How can a nanobody grip a largely helical surface where greasy side chains lie among charged ones? It has to cover the nonpolar parts without stranding a charge away from water or a partner. Here that surface belongs to an HTH cro/C1-type domain-containing protein from Enterobacteriaceae. All structures and outcomes below come from computer prediction, and real binding may differ.

The target sequence is MTGYELRLWRKGMNWSSDRAAEELGVSLRTWKVYEKSEKVTRVVELATITLSLAAALPYFEHRKTSKERIVNRIQTLTGSAGLRGRQ

The starting nanobody is QVQLQESGGGLVQPGGSLRLSCAASGSNIALFSMGWYRQAPGKQREQVATIDIFDGTRYADSVKGRFTISRDNAKNTVYLQMNSLKPEDTAVYYCNANGDSDDDDDPDSWGQGTQVTVSS

The two are predicted to dock like this:
């Protein structure tokens, strides 16, 4: 995952840079360094998956999303980071 | 960076249909909110439709019920199905990975767009 992709992810979450830094437990300066990096660390990449899944939970609960759709969403998000979410 | 290529535009009569495609390369769109935007000559670019990473969709009032945004993560492609086209839908259509977040370092990643012309 590149810093550019991290920025796109944050924008997709509809978060400011301040909000994203707070959610990761880092300073705003550190977050801005991440977004300008050629590649983010594996820890940061995995954090985006965790935060995306956490944001999805109320959505799944409110809409009573089917088991199949929930599994597919988890597979898509974890697959984006090279995780196979299995076995 | 992310490279986005719009296609599927053309000349169509009022009431007709078109399907626009946005093929992404260099990045996996599964993590991003994606959107379709349009710009008519002499007008500001406007948001037409968005799809978030949870497949939640939003539409401009002017296109609700006529346009449908969708995403195929396996093909890394976003679509805009446009039905019941009107002359006022005539514009260059762009896809982009934009959200409503405030950002002072926002890079502009607009592609060439695809022309849609609706005329009798």
């Amino acid at each position: 995952m590149t810093g550019y992709e991290l920025r796109l992810w944050r924008k997709g979450m509809n978060w400011s840079s301040d909000r994203a830094a707070e959610e990761l437990g880092v300073s705003l300066r550190t977050w801005k360094v991440y977004e300008k990096s050629e590649k983010v660390t594996r820890v940061v990449e995995l954090a985006t998956i965790t935060l995306s899944l956490a944001a999805a939970l109320p959505y799944f609960e409110h809409r009573k999303t089917s088991k199949e759709r929930i599994v597919n969403r988890i597979q898509t998000l974890t697959g984006s980071a090279g995780l196979r979410g299995r076995q | 960076q992310v490279q986005l290529q719009e296609s599927g535009g053309g000349l169509v009569q009022p009431g007709g249909s078109l399907r626009l495609s946005c093929a992404a390369s260099g990045s996996n769109i599964a993590l991003f909110s994606m959107g379709w935007y349009r710009q008519a000559p002499g007008k500001q670019r406007e948001q037409v439709a968005t799809i978030d990473i949870f497949d939640g969709t939003r539409y401009a009032d002017s296109v609700k019920g006529r346009f449908t945004i969708s995403r195929d993560n396996a093909k890394n492609t976003v679509y805009l199905q446009m039905n019941s086209l009107k002359p006022e839908d005539t514009a260059v259509y762009y896809c982009n990975a934009n959200g409503d977040s405030d950002d002072d370092d926002d890079p502009d990643s607009w592609g060439q767009g695809t022309q849609v012309t609706v005329s009798s």

Numbering runs sequentially along each chain, without antibody conventions. Every swap is in the binder, and each trial is built on and compared with the best design so far.

Can F to I at position 32, with G to D at position 56, be regarded as beneficial? F32 in CDR1 rests against the target's E5, L8 and W9, while G56 in CDR2 grazes its Y59. No, the pair is predicted to be detrimental and is dropped. The variant cannot be placed reliably on the target, so its contacts are unknown and neither swap can be singled out.

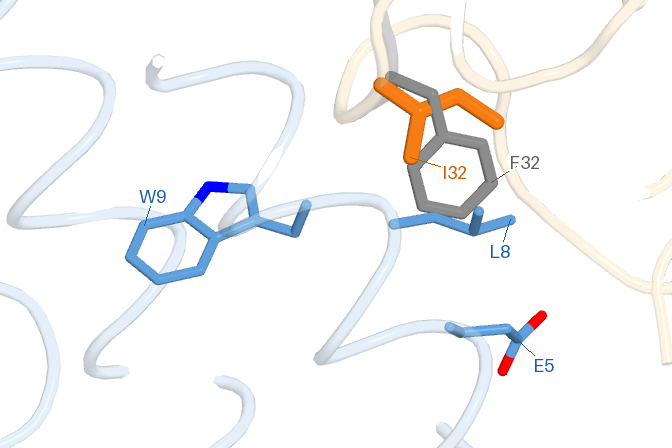
F to I at position 32 near the target's E5, L8 and W9, with the old side chain gray, the new one orange and target residues blue. Each close-up shows one of several predicted models, with close polar atoms joined by dashes; the text follows the consensus of the predictions, so the two can differ.

Is I to L at position 53 enhancing, neutral or detrimental for affinity? I53 in CDR2 only brushes the target's M13, S52 and R73. The swap is predicted to be enhancing and is kept. L53 settles against the target's G12 and M13, and its backbone hydrogen-bonds to R73. Leucine branches farther from the backbone than isoleucine, which probably suits the space left by the target's glycine.

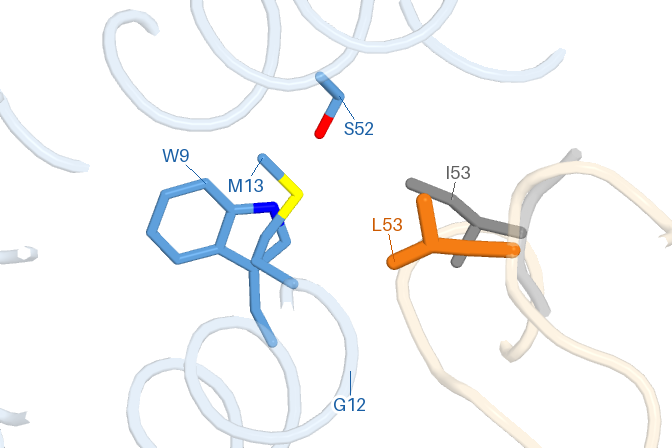
I to L at position 53, with the target's W9, G12, M13 and S52.

Would L to F at position 31, with D to Q at position 108, be worth keeping? L31 in CDR1 lies against the target's W9 and S80, while D108 in CDR3 has no lasting contact. Yes, predicted binding improves, and both stay. F31 spans the target's M1, W9, I49 and L77, a nonpolar patch that plausibly favors a broad ring. Q108 makes no lasting contact either, but the binder's D55 gains a salt bridge to the target's R69, so the ring may not explain everything.

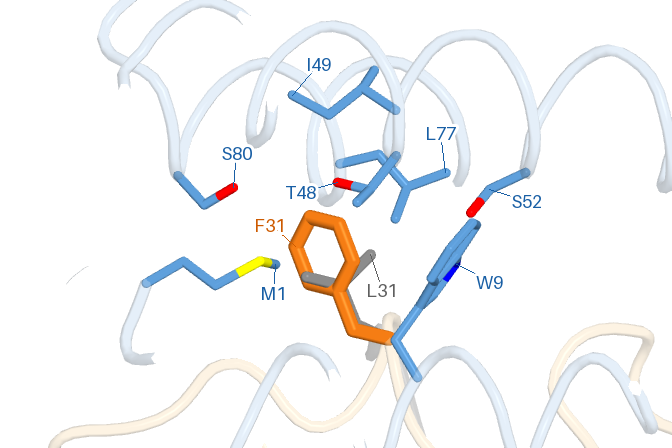
L to F at position 31, with the target's M1, W9, I49 and L77.

Is affinity lost with S to I at position 33, N to H at 98 and D to N at 106? S33 in CDR1 skims the target's G12; in CDR3, N98 skims its K11 and D106 leans on its Y4. Yes, predicted affinity falls, and the swaps are discarded. I33 meets the target's G12, but H98 and N106 make only glancing contacts. Removing an acid near a basic surface may contribute.

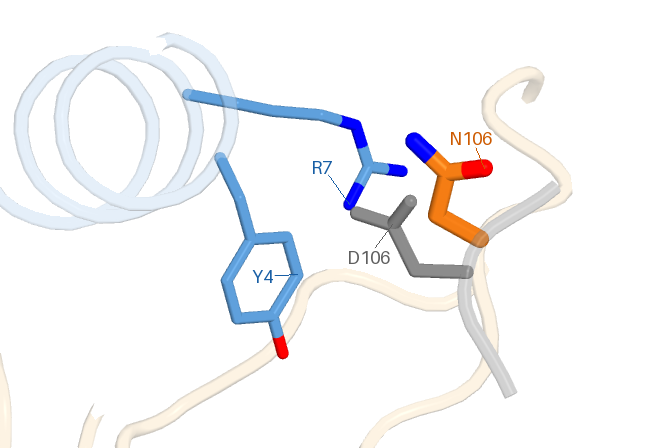
D to N at position 106, with the target's Y4 and R7.

Are D to E at position 55 and G to V at position 56 beneficial together? In CDR2, D55 forms salt bridges with the target's R69 and R73, and G56 grazes its R63. Yes, they are predicted to be beneficial, and both carry forward. E55 keeps both bridges, while V56 lies against the target's Y59. Valine probably helps by covering aromatic surface that glycine cannot reach.

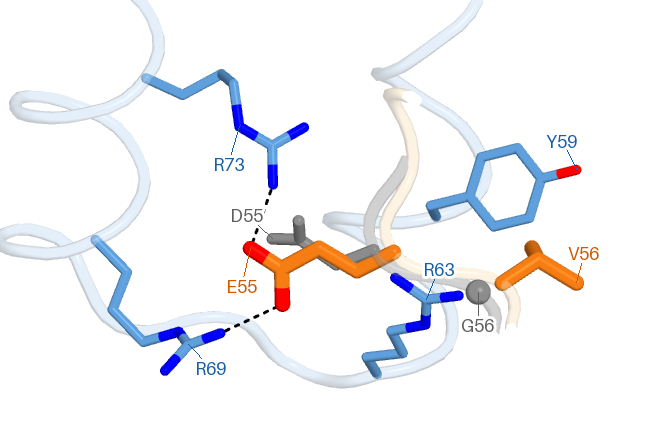
D to E at position 55 and G to V at 56, with the target's Y59, R63, R69 and R73.

How should N to D at position 98, D to N at 100 and D to L at 103 be classified? In CDR3, N98 brushes the target's L8, D103 brushes its K11, and D100 has no regular partner. They are enhancing in the prediction, and all are kept. Each now engages the target's K11: D98 forms a salt bridge while also contacting L8, N100 hydrogen-bonds to the backbone, and L103 rests against the residue. This plausibly suits lysine, which has a charged tip on a greasy stem, though the credit cannot be divided.

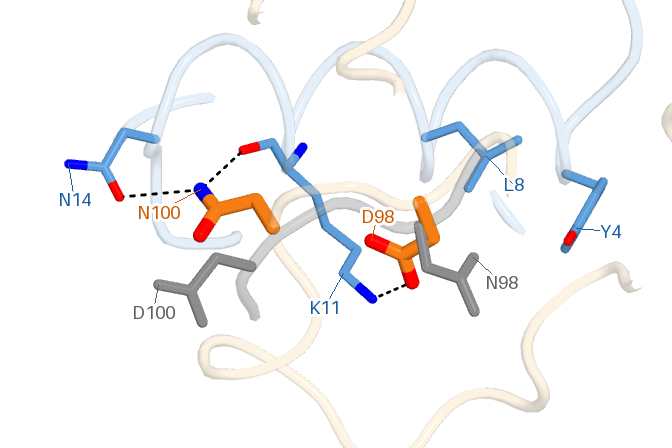
N to D at position 98 and D to N at 100, with the target's L8, K11 and N14.

If F to I at position 54 and L to F at position 103 were adopted, would they be worth keeping? F54 in CDR2 covers the target's M13, A55, A56 and Y59, with a backbone hydrogen bond to R63; L103 contacts its K11. No, predicted binding declines sharply. I54 retains only the target's A56, and F103 shifts to its N14, W15 and S16. The smaller isoleucine probably leaves a nonpolar patch underfilled, although either swap could matter.

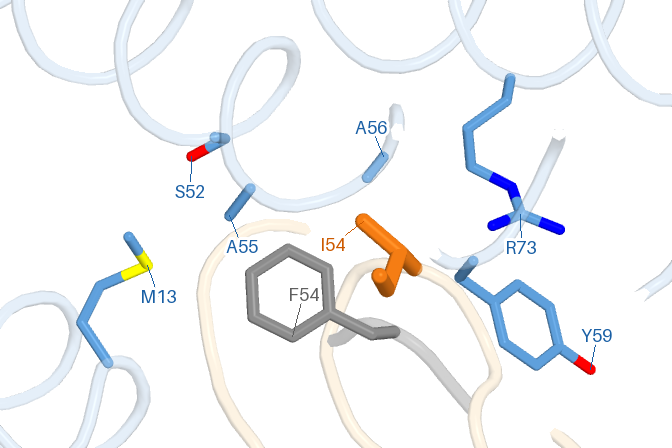
F to I at position 54, with the target's M13, A55, A56 and Y59.

Does the variant with E to D at position 55 and D to Q at 106 lose affinity? E55 bridges the target's R69 and R73, and D106 now bridges its R7. Yes, a loss is predicted. D55 holds only the target's R73, and neutral Q106 touches R7 without a salt bridge. Weaker charge pairing is the likely cause, though aspartate at 55 reaches both arginines in an earlier design.

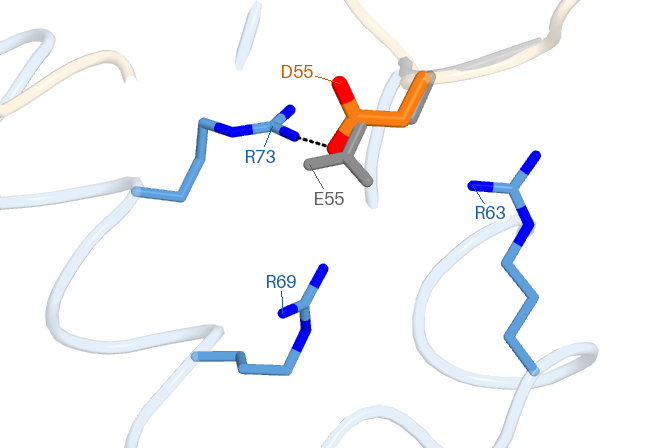
E to D at position 55, with the target's R63, R69 and R73.

Can S to P at position 33, with D to E at both 104 and 106, be considered beneficial? S33 skims the target's G12, D104 in CDR3 has no stable partner, and D106 pairs with the target's R7. No, the set is predicted to be strongly detrimental. P33 meets the target's G12, E104 stays free, and E106 keeps the bridge while adding the target's Y4. Elsewhere, the binder's A30 leaves the target's T76 and L77, and its R71 comes near the like-charged R73 of the target. Proline may distort CDR1, but it is not tested alone.

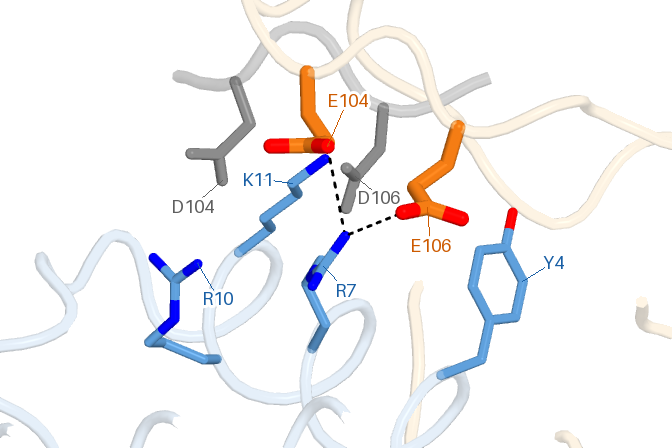
D to E at positions 104 and 106, with the target's Y4, R7, R10 and K11.

Is V to G at position 56 enhancing, neutral or detrimental? V56 sits against the target's Y59. The prediction is detrimental. G56 gives up that contact and merely grazes the target's R63. This lone reversal supports a contribution from valine, probably through covering the tyrosine or steadying the loop.

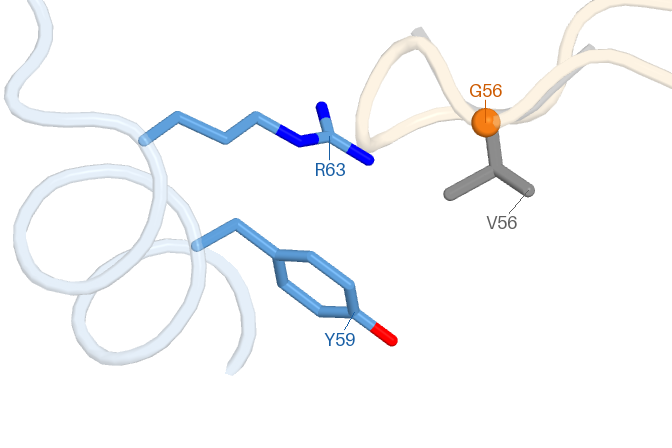
V to G at position 56, with the target's Y59 and R63.

Would L to T at position 53, V to G at 56 and D to N at 98 be worth adopting? L53 contacts the target's G12 and R73, V56 its Y59, and D98 its L8 and K11. No, predicted binding drops steeply. T53 keeps just the backbone hydrogen bond to the target's R73, G56 leaves Y59, and N98 cannot form the salt bridge to K11. The losses of packing and charge pairing probably add up.

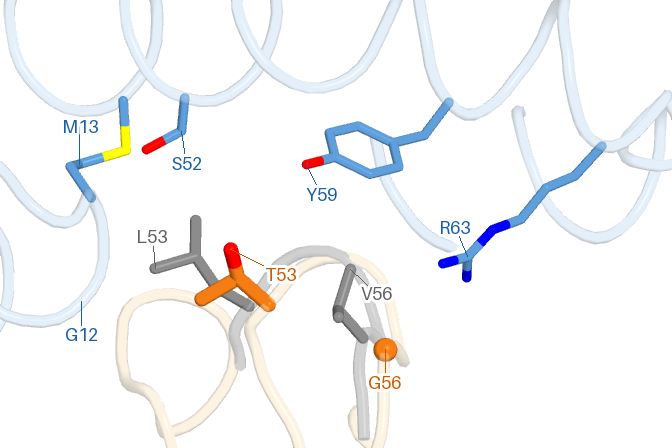
L to T at position 53 and V to G at 56, with the target's G12, M13, Y59 and R63.

Does D to Q at position 52 cost affinity? D52 in CDR2 has no consistent contact with the target. Yes, the predicted loss is large. Q52 has no such contact either, so direct interactions do not explain it. Nearby, the binder's F54 loses the target's M13 and R63, suggesting that aspartate helps shape the loop.

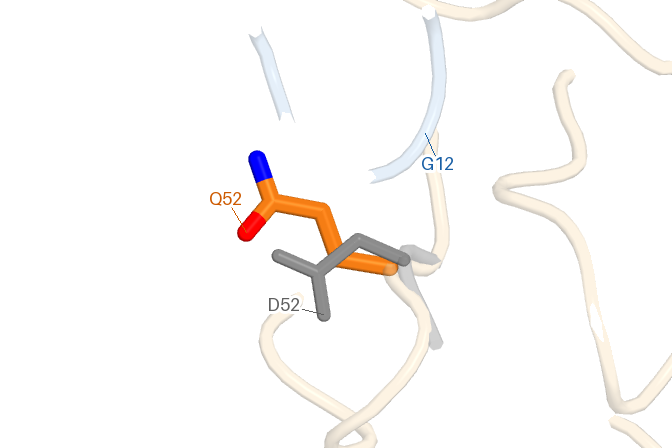
D to Q at position 52, with the target's G12.

Is L to F at position 53 beneficial? L53 rests against the target's G12, with a backbone hydrogen bond to its R73. No, it is predicted to be highly detrimental. F53 keeps the bond but trades the target's G12 for S52, while the binder's N28 and A30 lose their contacts with the target's T76. The ring is probably too bulky here and shifts the binder.

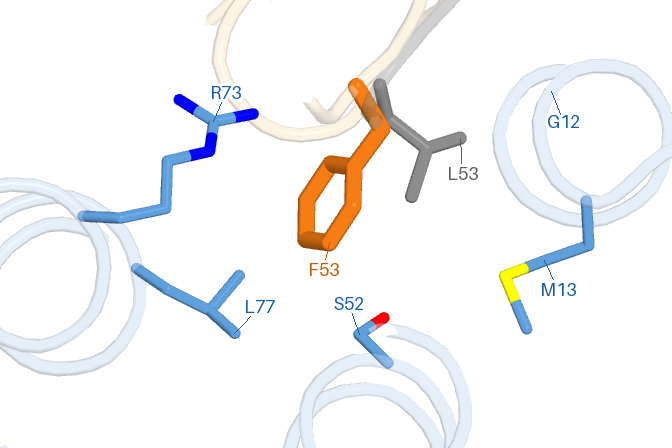
L to F at position 53, with the target's G12, M13, S52 and R73.

What is the effect on affinity of D to E at position 104, P to I at 107 and S to Y at 109? Of these CDR3 residues, only S109 reaches the target with any regularity, brushing Y4. The predicted effect is detrimental. E104 stays free, I107 grazes the target's Y4, and Y109 lies against it. These added contacts do not explain the decline; losing proline's stiffness might.

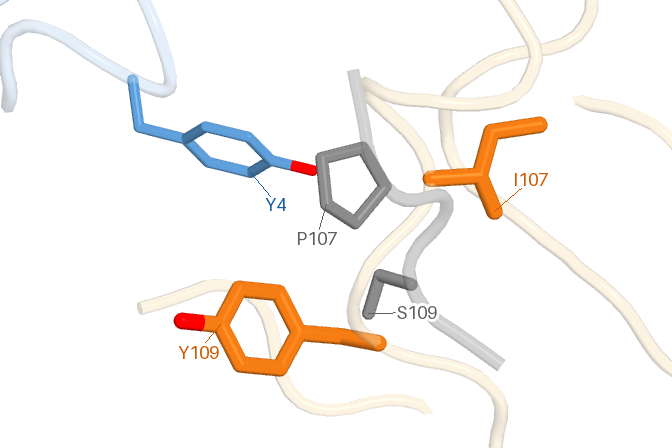
P to I at position 107 and S to Y at 109, with the target's Y4.

Would E to D at position 55, with S to V at 109, be worth keeping? E55 pairs with the target's R69 and R73, and S109 skims its Y4. No, predicted binding declines greatly. V109 presses against the target's Y4, but D55 again misses R69. Glutamate's extra length may hold both arginines more reliably, though the valine could share the blame.

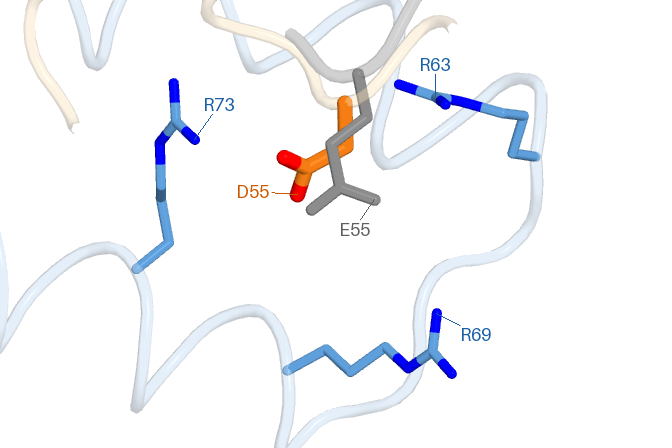
E to D at position 55, with the target's R63, R69 and R73.

Is affinity lost with A to E at position 97 and N to I at 100? In CDR3, A97 grazes the target's L8 and N100 hydrogen-bonds to its K11 backbone. Yes, much predicted affinity is lost. E97 contacts the target's L8 and bridges K11, while I100 gives up the hydrogen bond and meets the target's N14 and W15. The binder's N28 and A30 come away from the target's T76, suggesting that the new contacts cost the fit of CDR1.

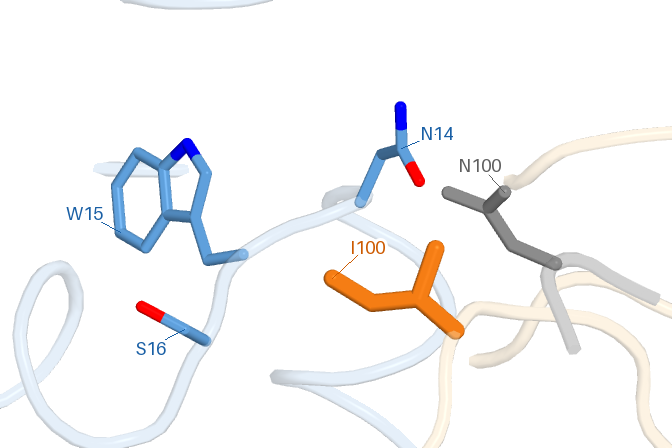
N to I at position 100, with the target's N14, W15 and S16 and the old binder laid onto the new pose.

Can L to Q at position 53, with N to I at 100, be regarded as beneficial? L53 contacts the target's G12 and R73, and N100 bonds to its K11 backbone. No, the pair is predicted to be detrimental. Q53 keeps the backbone bond to the target's R73 and adds a hydrogen bond to S52 but leaves G12, while I100 finds no lasting partner. The new bond apparently cannot repay these losses.

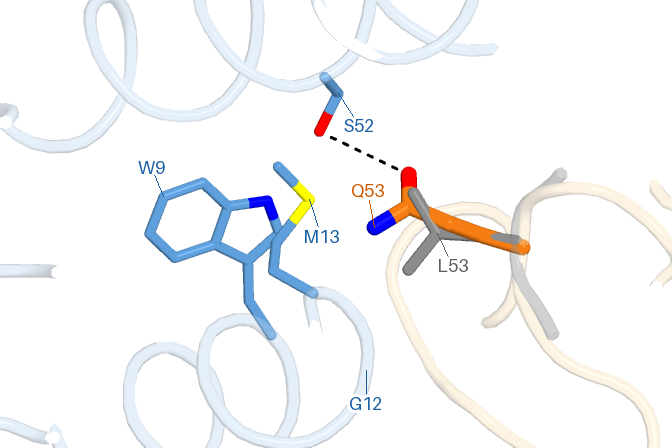
L to Q at position 53, with the target's W9, G12, M13 and S52.

The best design overall comes from the sixth trial and carries F31, L53, E55, V56, D98, N100, L103 and Q108. It is predicted to bind far better than the start, with a confidently modelled interface.

Its sequence is QVQLQESGGGLVQPGGSLRLSCAASGSNIAFFSMGWYRQAPGKQREQVATIDLFEVTRYADSVKGRFTISRDNAKNTVYLQMNSLKPEDTAVYYCNADGNSDLDDDPQSWGQGTQVTVSS

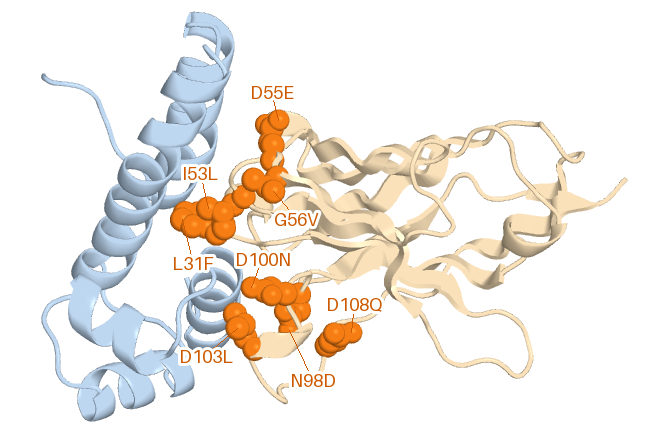
The final complex, with the target pale blue, the binder pale orange and side chains that differ from the start as orange spheres.

What does this target want from a binder? The predictions favor aromatic rings at binder position 31, over the target's M1, W9, I49 and L77, at 32, over its E5 and L8, and at 54, over its M13, A55, A56 and Y59. They favor leucine at 53 beside the target's G12 and valine at 56 against its Y59. Acids suit the basic residues: E55 for the target's R69 and R73, D98 for its K11 and D106 for its R7, with the binder's N100 and L103 completing the hold on K11. Several of these preferences rest on grouped swaps.

The predictions argue against a ring at 53, glycine at 56 and glutamine at 52, even though that last position makes no steady contact. They also disfavor gaining contacts at the expense of the binder's N28 and A30 near the target's T76 and L77, a region that loosens in most of the steepest declines.